Q: What surface of the target does the binder cover?

A: A largely nonpolar patch of helices on the transcriptional activator FlhC from Candidatus Gallionella acididurans, plus nearby loops and strand residues. All structures and binding outcomes here are computed from modelled complexes, not measured.

Q: The target sequence is MANDSQNLQAQSQAAFLLKSGLRIPLVRSLTGMSWRSLRDLWEVWHGSDIQPPGRMPSNAFAYIKAGQSQVALATLVTVYLSLEKEHQTPTDAFVAAWASTRLFQGQETQLDINAAWYAVRDTKAGLMSFCKCKDCKAGYFFDAKETRKKTKCVFCGSLENSLAGATQCN

The starting minibinder is MSKKEAVKELLSILKKAKESDNEEVRESAERIEEALEEGLLTSDPEFLVATQMALYLAAKANVDVDAESVREKVKEAIEEE

The two are predicted to dock like this:
């Protein structure tokens, strides 16, 4: 049962996520707020005519093909998983991870927050393998559907992960 | 290991990355170095991001770094808080 303190936290997180551009269905799933409240908040930051649901990619690799940085997404997921282990809620962990990655992005190089959430979701759902590179130990993505191609580590370029490294992904 | 000692380790790595012939690597290393030196990274998530980016830039710059050792040192610094 939510109380006034929990409702205020959900509203604050929803406002932050909506201002950052996270789409209403995703904010609803993270905060539990009603569609009506979220639409009203969305209009504050983005206007009622600029909500294009269903026309945007809905998985992490689609955003990467559209130009989103794999390095930035993998870094965000790494931080998220560390925070989730620290017993924070998924919403708290995502908000903190997103806020921290913005400190290192230039104004001309903005990461789409929707891509960031799909990277987290797809990793947790097992739709993307998130594995440590054998050479540099950074976590990064393997597309589960691209097993026939050799995969380079996006951080160091190592090919050591192509066949033998796949068994080290969990 | 303290956060101050971990920051010195990251700064050492970033100084070497700034010797790269890749302009984007040098500029990114400088931004992270400045943030660390000015004490702008005060939370554990921000410190983890700085660590990840420093290791990425070192790899791009062909800097020989024991990444696993650095990550362990940063983890210890966070846990001592």
């Amino acid at each position: 049962m939510a109380n006034d303190s929990q409702n205020l936290q959900a509203q604050s997180q929803a406002a932050f996520l909506l201002k950052s551009g996270l789409r209403i269905p995703l904010v609803r799933s993270l905060t539990g707020m009603s569609w009506r409240s979220l639409r009203d908040l969305w209009e504050v930051w983005h206007g009622s005519d600029i909500q294009p649901p269903g026309r945007m990619p809905s998985n992490a690799f689609a955003y990467i093909k559209a130009g989103q940085s794999q390095v930035a997404l993998a870094t965000l997921v790494t931080v998220y998983l560390s925070l989730e282990k620290e017993h924070q809620t998924p919403t708290d962990a995502f908000v903190a991870a997103w806020a921290s990655t913005r400190l290192f992005q230039g104004q001309e190089t903005q990461l789409d927050i929707n891509a960031a959430w799909y990277a987290v979701r797809d990793t947790k759902a097992g739709l993307m393998s998130f594995c440590k590179c054998k050479d540099c130990k950074a976590g990064y993505f393997f597309d589960a559907k691209e097993t026939r191609k050799k995969t380079k580590c996006v951080f160091c370029g190592s090919l050591e992960n192509s066949l033998a490294g796949a068994t080290q992904c969990n | 290991m303290s956060k101050k000692e971990a920051v010195k380790e990251l700064l050492s790595i970033l100084k070497k990355a700034k010797e790269s012939d890749n302009e984007e690597v040098r500029e990114s290393a400088e931004r992270i170095e400045e943030a660390l030196e000015e004490g702008l990274l005060t939370s554990d998530p921000e410190f983890l991001v700085a660590t990840q980016m420093a290791l990425y830039l070192a790899a791009k710059a062909n800097v020989d770094v024991d990444a696993e050792s650095v990550r362990e040192k940063v983890k210890e610094a966070i846990e001592e808080e």

How do they meet?

A: Binder helix 3 lies across the target's V71, T75, F104 and F155, while helix 4 reaches C136, K137 and A138.

Q: What happens in a mutant with the binder substitutions I32->D and V49->S?

A: Predicted affinity falls sharply, and no reliable pose emerges. Both original residues pack against the target's F104, and V49 also meets T75, S100 and T101. Polar replacements probably suit this greasy patch poorly, though their effects cannot be separated. The starting design remains the current lead.

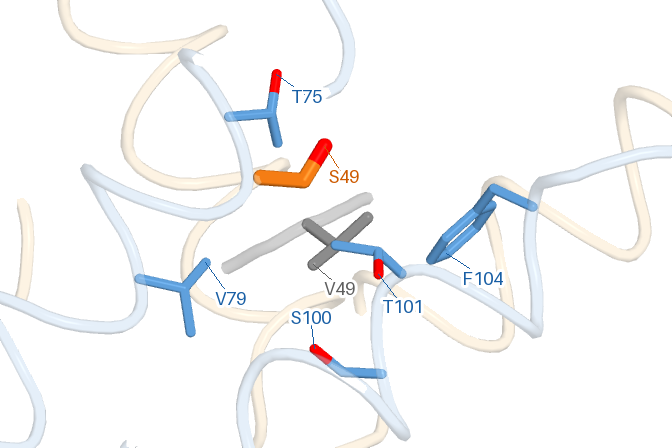
V49->S, overlaid on the earlier pose near T75, S100, T101 and F104, with the old side chain gray, the new orange and target residues blue. Here and below, any dashes link polar atoms that lie close in one sampled model; the text goes by what most predictions agree on, which may be fewer bonds.

Q: And L57->Y, in helix 3?

A: Predicted binding is stronger, making this the current lead. Leucine has no consistent target contact, whereas the longer tyrosine grazes T109. The binder's M53 also gains packing against the target's V71, so the benefit may be partly indirect.

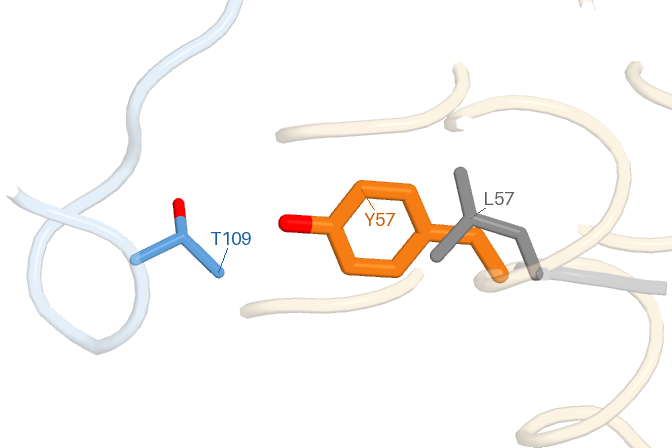
L57->Y beside the target's T109.

Q: What about E68->A with R71->F, in helix 4?

A: The pair is expected to reduce affinity and is dropped. Alanine keeps the contact with the target's K137. Phenylalanine, however, loses arginine's hydrogen bond to the C136 backbone and its packing on A138. The binder's Q52 also leaves T75 and F155, so several losses may contribute.

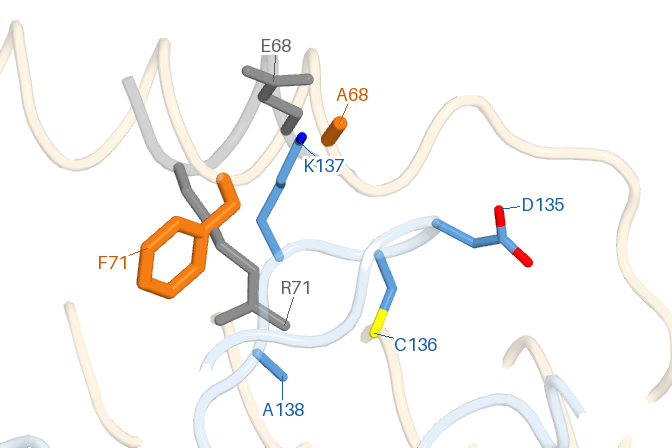
R71->F and E68->A near the target's C136, K137 and A138.

Q: Suppose helix 3 takes E46->R and A59->F?

A: Predicted affinity rises, and both carry forward. Arginine lies against the target's S100 and L103, as glutamate does. Alanine only brushes F155 and C156, while phenylalanine packs against both and G157. Fuller coverage of that loop is a plausible cause, but neither substitution appears alone.

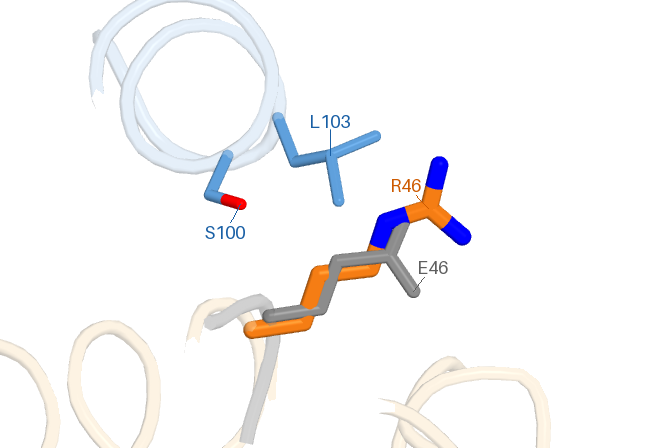
E46->R beside the target's S100 and L103.

Q: How does R71->Q fare?

A: Predicted binding is weaker, so arginine stays. The shorter glutamine loses the hydrogen bond to the target's C136 backbone and only skims K137 and A138, suggesting that reach matters. The binder's E24 also loses packing against E108.

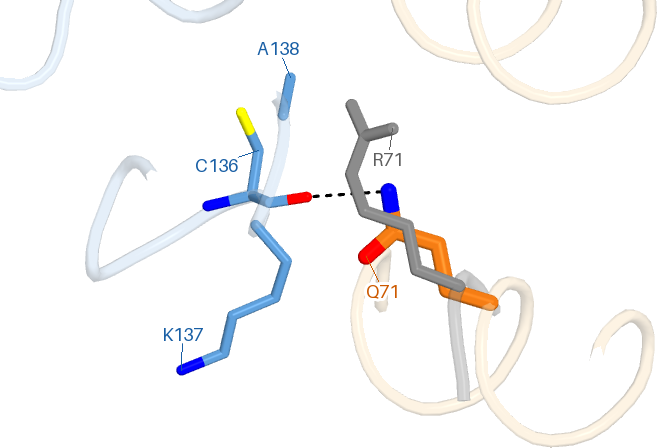
R71->Q near the target's C136, K137 and A138.

Q: And M53->R, in the middle of helix 3?

A: Predicted affinity drops steeply, with no dependable pose, so methionine is kept. It rests against the target's V71 and T109, where burying a charge is probably costly.

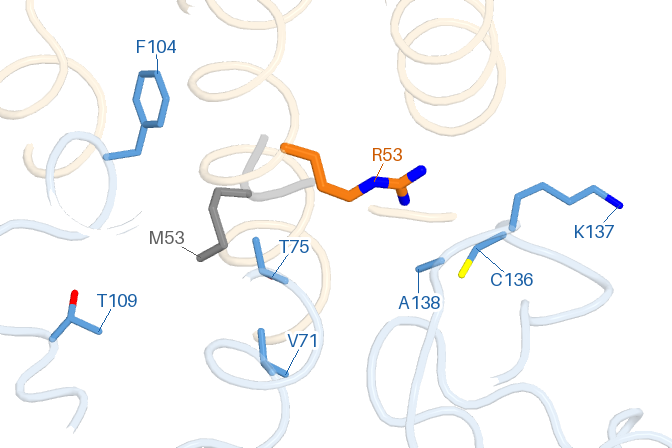
M53->R with target residues including V71, T75, F104 and T109.

Q: What does L48->S do, earlier in that helix?

A: It is expected to reduce affinity and is set aside. Leucine lightly touches the target's V79 and S82, while serine makes no lasting contact. Even marginal nonpolar cover may help, and serine also favors helices less.

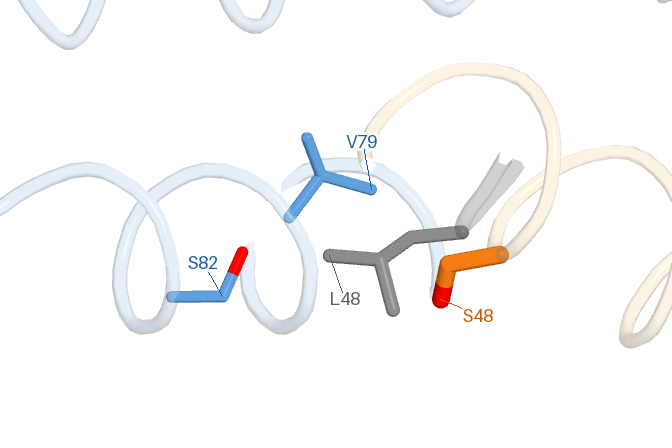
L48->S near the target's V79 and S82.

Q: What about A50->P with E68->I?

A: Predicted binding weakens, leaving the current lead unchanged. Proline still meets the target's F104, and isoleucine adds D135 and C136 to the K137 contact, but the binder's R46 loses L103. Proline may distort helix 3, although the pairing leaves the cause uncertain.

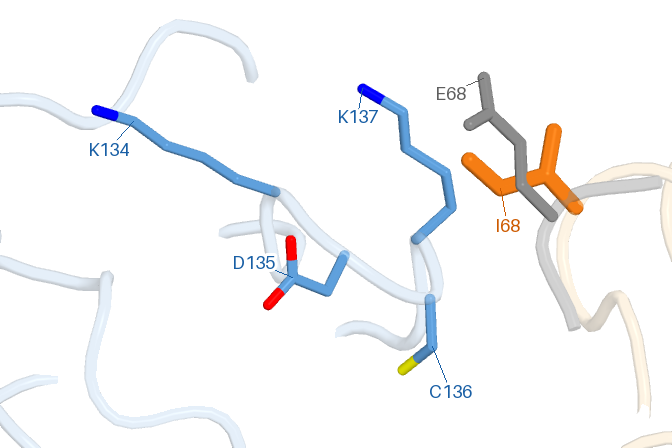
E68->I near the target's D135, C136 and K137.

Q: And E68->W together with R71->Q?

A: Predicted affinity falls a long way, and neither is kept. Tryptophan packs on the target's K134 and K137. Glutamine holds the C136 backbone hydrogen bond this time but loses A138. The drop exceeds that for R71->Q alone, suggesting that tryptophan's bulk adds a penalty.

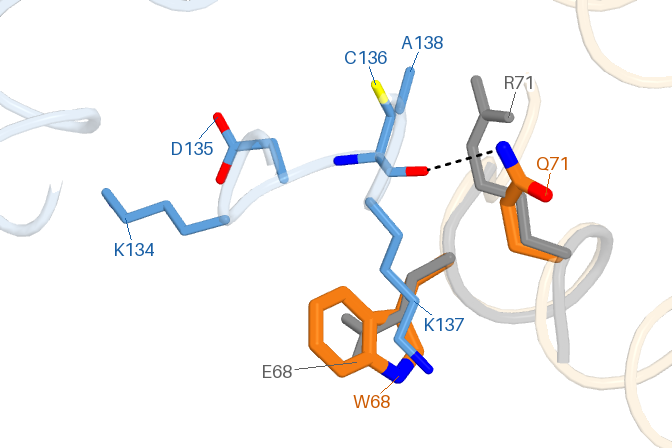
R71->Q and E68->W near the target's K134, C136, K137 and A138.

Q: How about L48->I with R71->Y?

A: Predicted binding is much weaker, so both are discarded. Isoleucine settles against the target's V79, but tyrosine keeps only K137, losing A138 and the C136 hydrogen bond. That fits a preference for arginine, though branched isoleucine could also strain its helix.

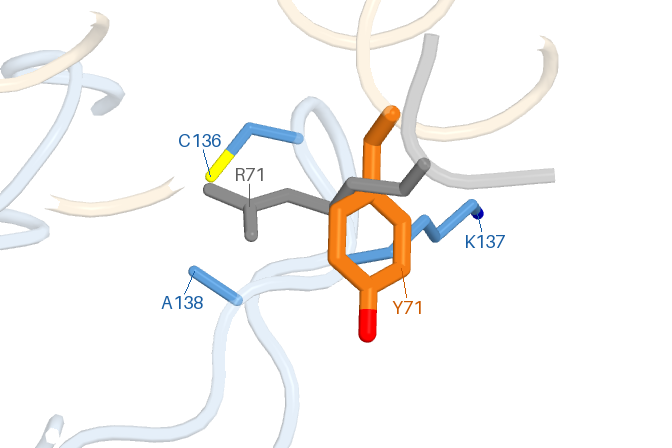
R71->Y beside the target's C136, K137 and A138.

Q: What comes of E24->D in helix 2, with F59->Y?

A: This mutant is expected to enhance affinity and becomes the current lead. Aspartate keeps a hydrogen bond to the target's Q107 backbone, loses the one to E108, and remains near E108's negative charge. Tyrosine preserves the packing on F155, C156 and G157. The binder's Y57 gains a hydrogen bond to T109, which may help, but neither substitution can be singled out.

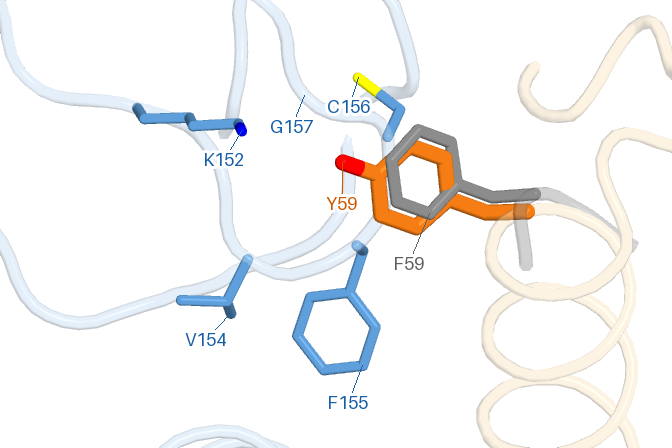
F59->Y near the target's F155, C156 and G157.

Q: And M53->F with E68->A?

A: Predicted affinity rises, and both join the current lead. Phenylalanine keeps methionine's contacts with the target's V71, F104 and T109 and adds A72 and T75, plausibly filling the hollow better. Alanine meets C136 as well as K137, and the binder's Y56 gains a hydrogen bond to E108. The credit cannot be divided.

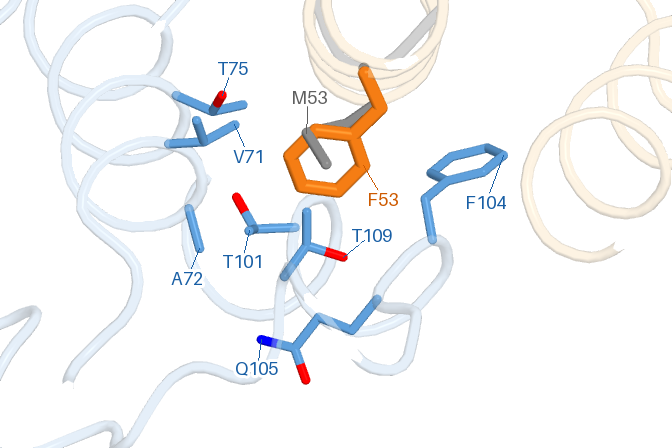
M53->F among the target's V71, A72, T75, F104 and T109.

Q: What about R31->Q in helix 2, with K60->R in helix 3?

A: Predicted affinity is about the same, so the current lead stands. R31 only brushes the target, whereas glutamine packs on F104 and hydrogen-bonds to the L103 backbone. R60 keeps lysine's salt bridge to E108 and adds packing there. The extra contacts bring no evident gain.

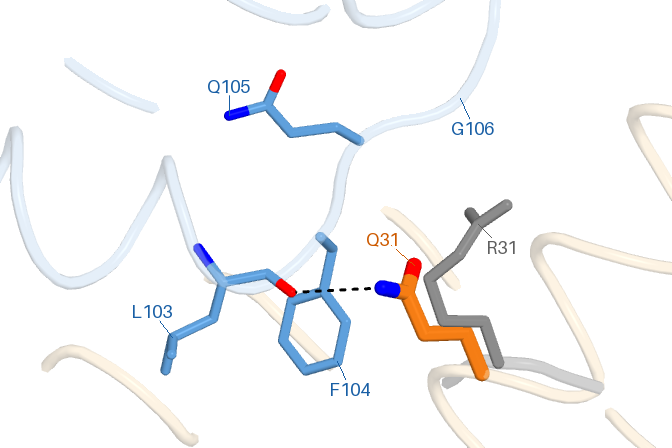
R31->Q near the target's L103, F104, Q105 and G106.

Q: How does F53->Y with A68->F compare?

A: Predicted binding is weaker, and neither is adopted. Both touch the same target residues as before, so the contacts do not explain it. Burying a hydroxyl at binder position 53 or adding bulk at 68 could be responsible.

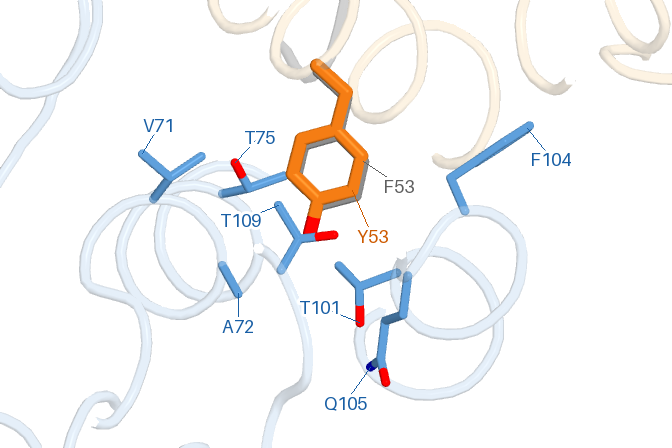
F53->Y among the target's V71, A72, T75, F104 and T109.

Q: And R46->F?

A: Predicted affinity is essentially unchanged, and arginine stays. Phenylalanine keeps the target's S100 and L103 but loses the F104 contact that arginine makes in the current lead. A positive charge seems dispensable here.

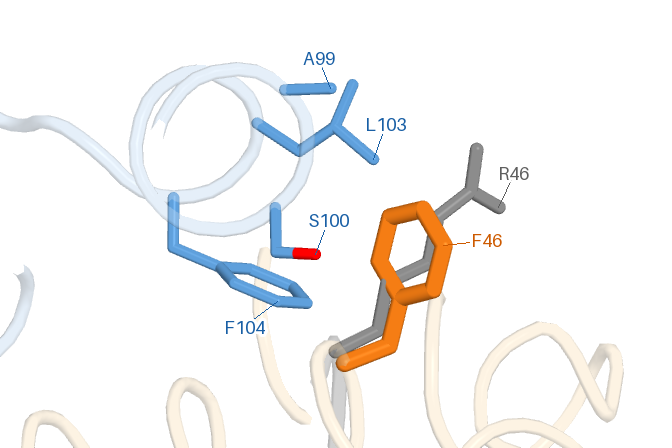
R46->F near the target's S100, L103 and F104.

Q: Which design comes out best overall?

A: The one carrying E24->D, E46->R, M53->F, L57->Y, A59->Y and E68->A. Its predicted binding is far stronger than the starting design's, and its interface is modelled with confidence.

Its sequence is MSKKEAVKELLSILKKAKESDNEDVRESAERIEEALEEGLLTSDPRFLVATQFALYYAYKANVDVDAASVREKVKEAIEEE

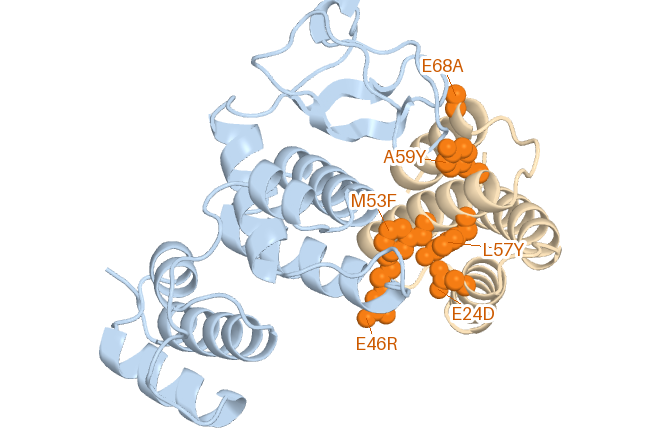
The final complex, with the target pale blue, the binder pale orange and side chains that differ from the start as orange spheres.

Q: What does this target want from a binder?

A: The predictions favor a nonpolar center on helix 3, with binder V49, A50 and F53 covering the target patch formed by V71, T75 and F104, and L48 beside V79. Around it, they favor an aromatic at binder position 59 against the target's F155 loop, tyrosines at 56 and 57 hydrogen-bonding to E108 and T109, and a positive residue at 60 facing E108. On helix 4, they favor arginine at 71 reaching the C136 backbone, with a small neighbor at 68. Position 46 appears tolerant.

They disfavor charge at binder position 53, serine at 48 and replacing R71. Polar residues at 32 and 49, proline at 50, tyrosine at 53 and bulk at 68 also look best avoided, though that evidence comes from paired substitutions.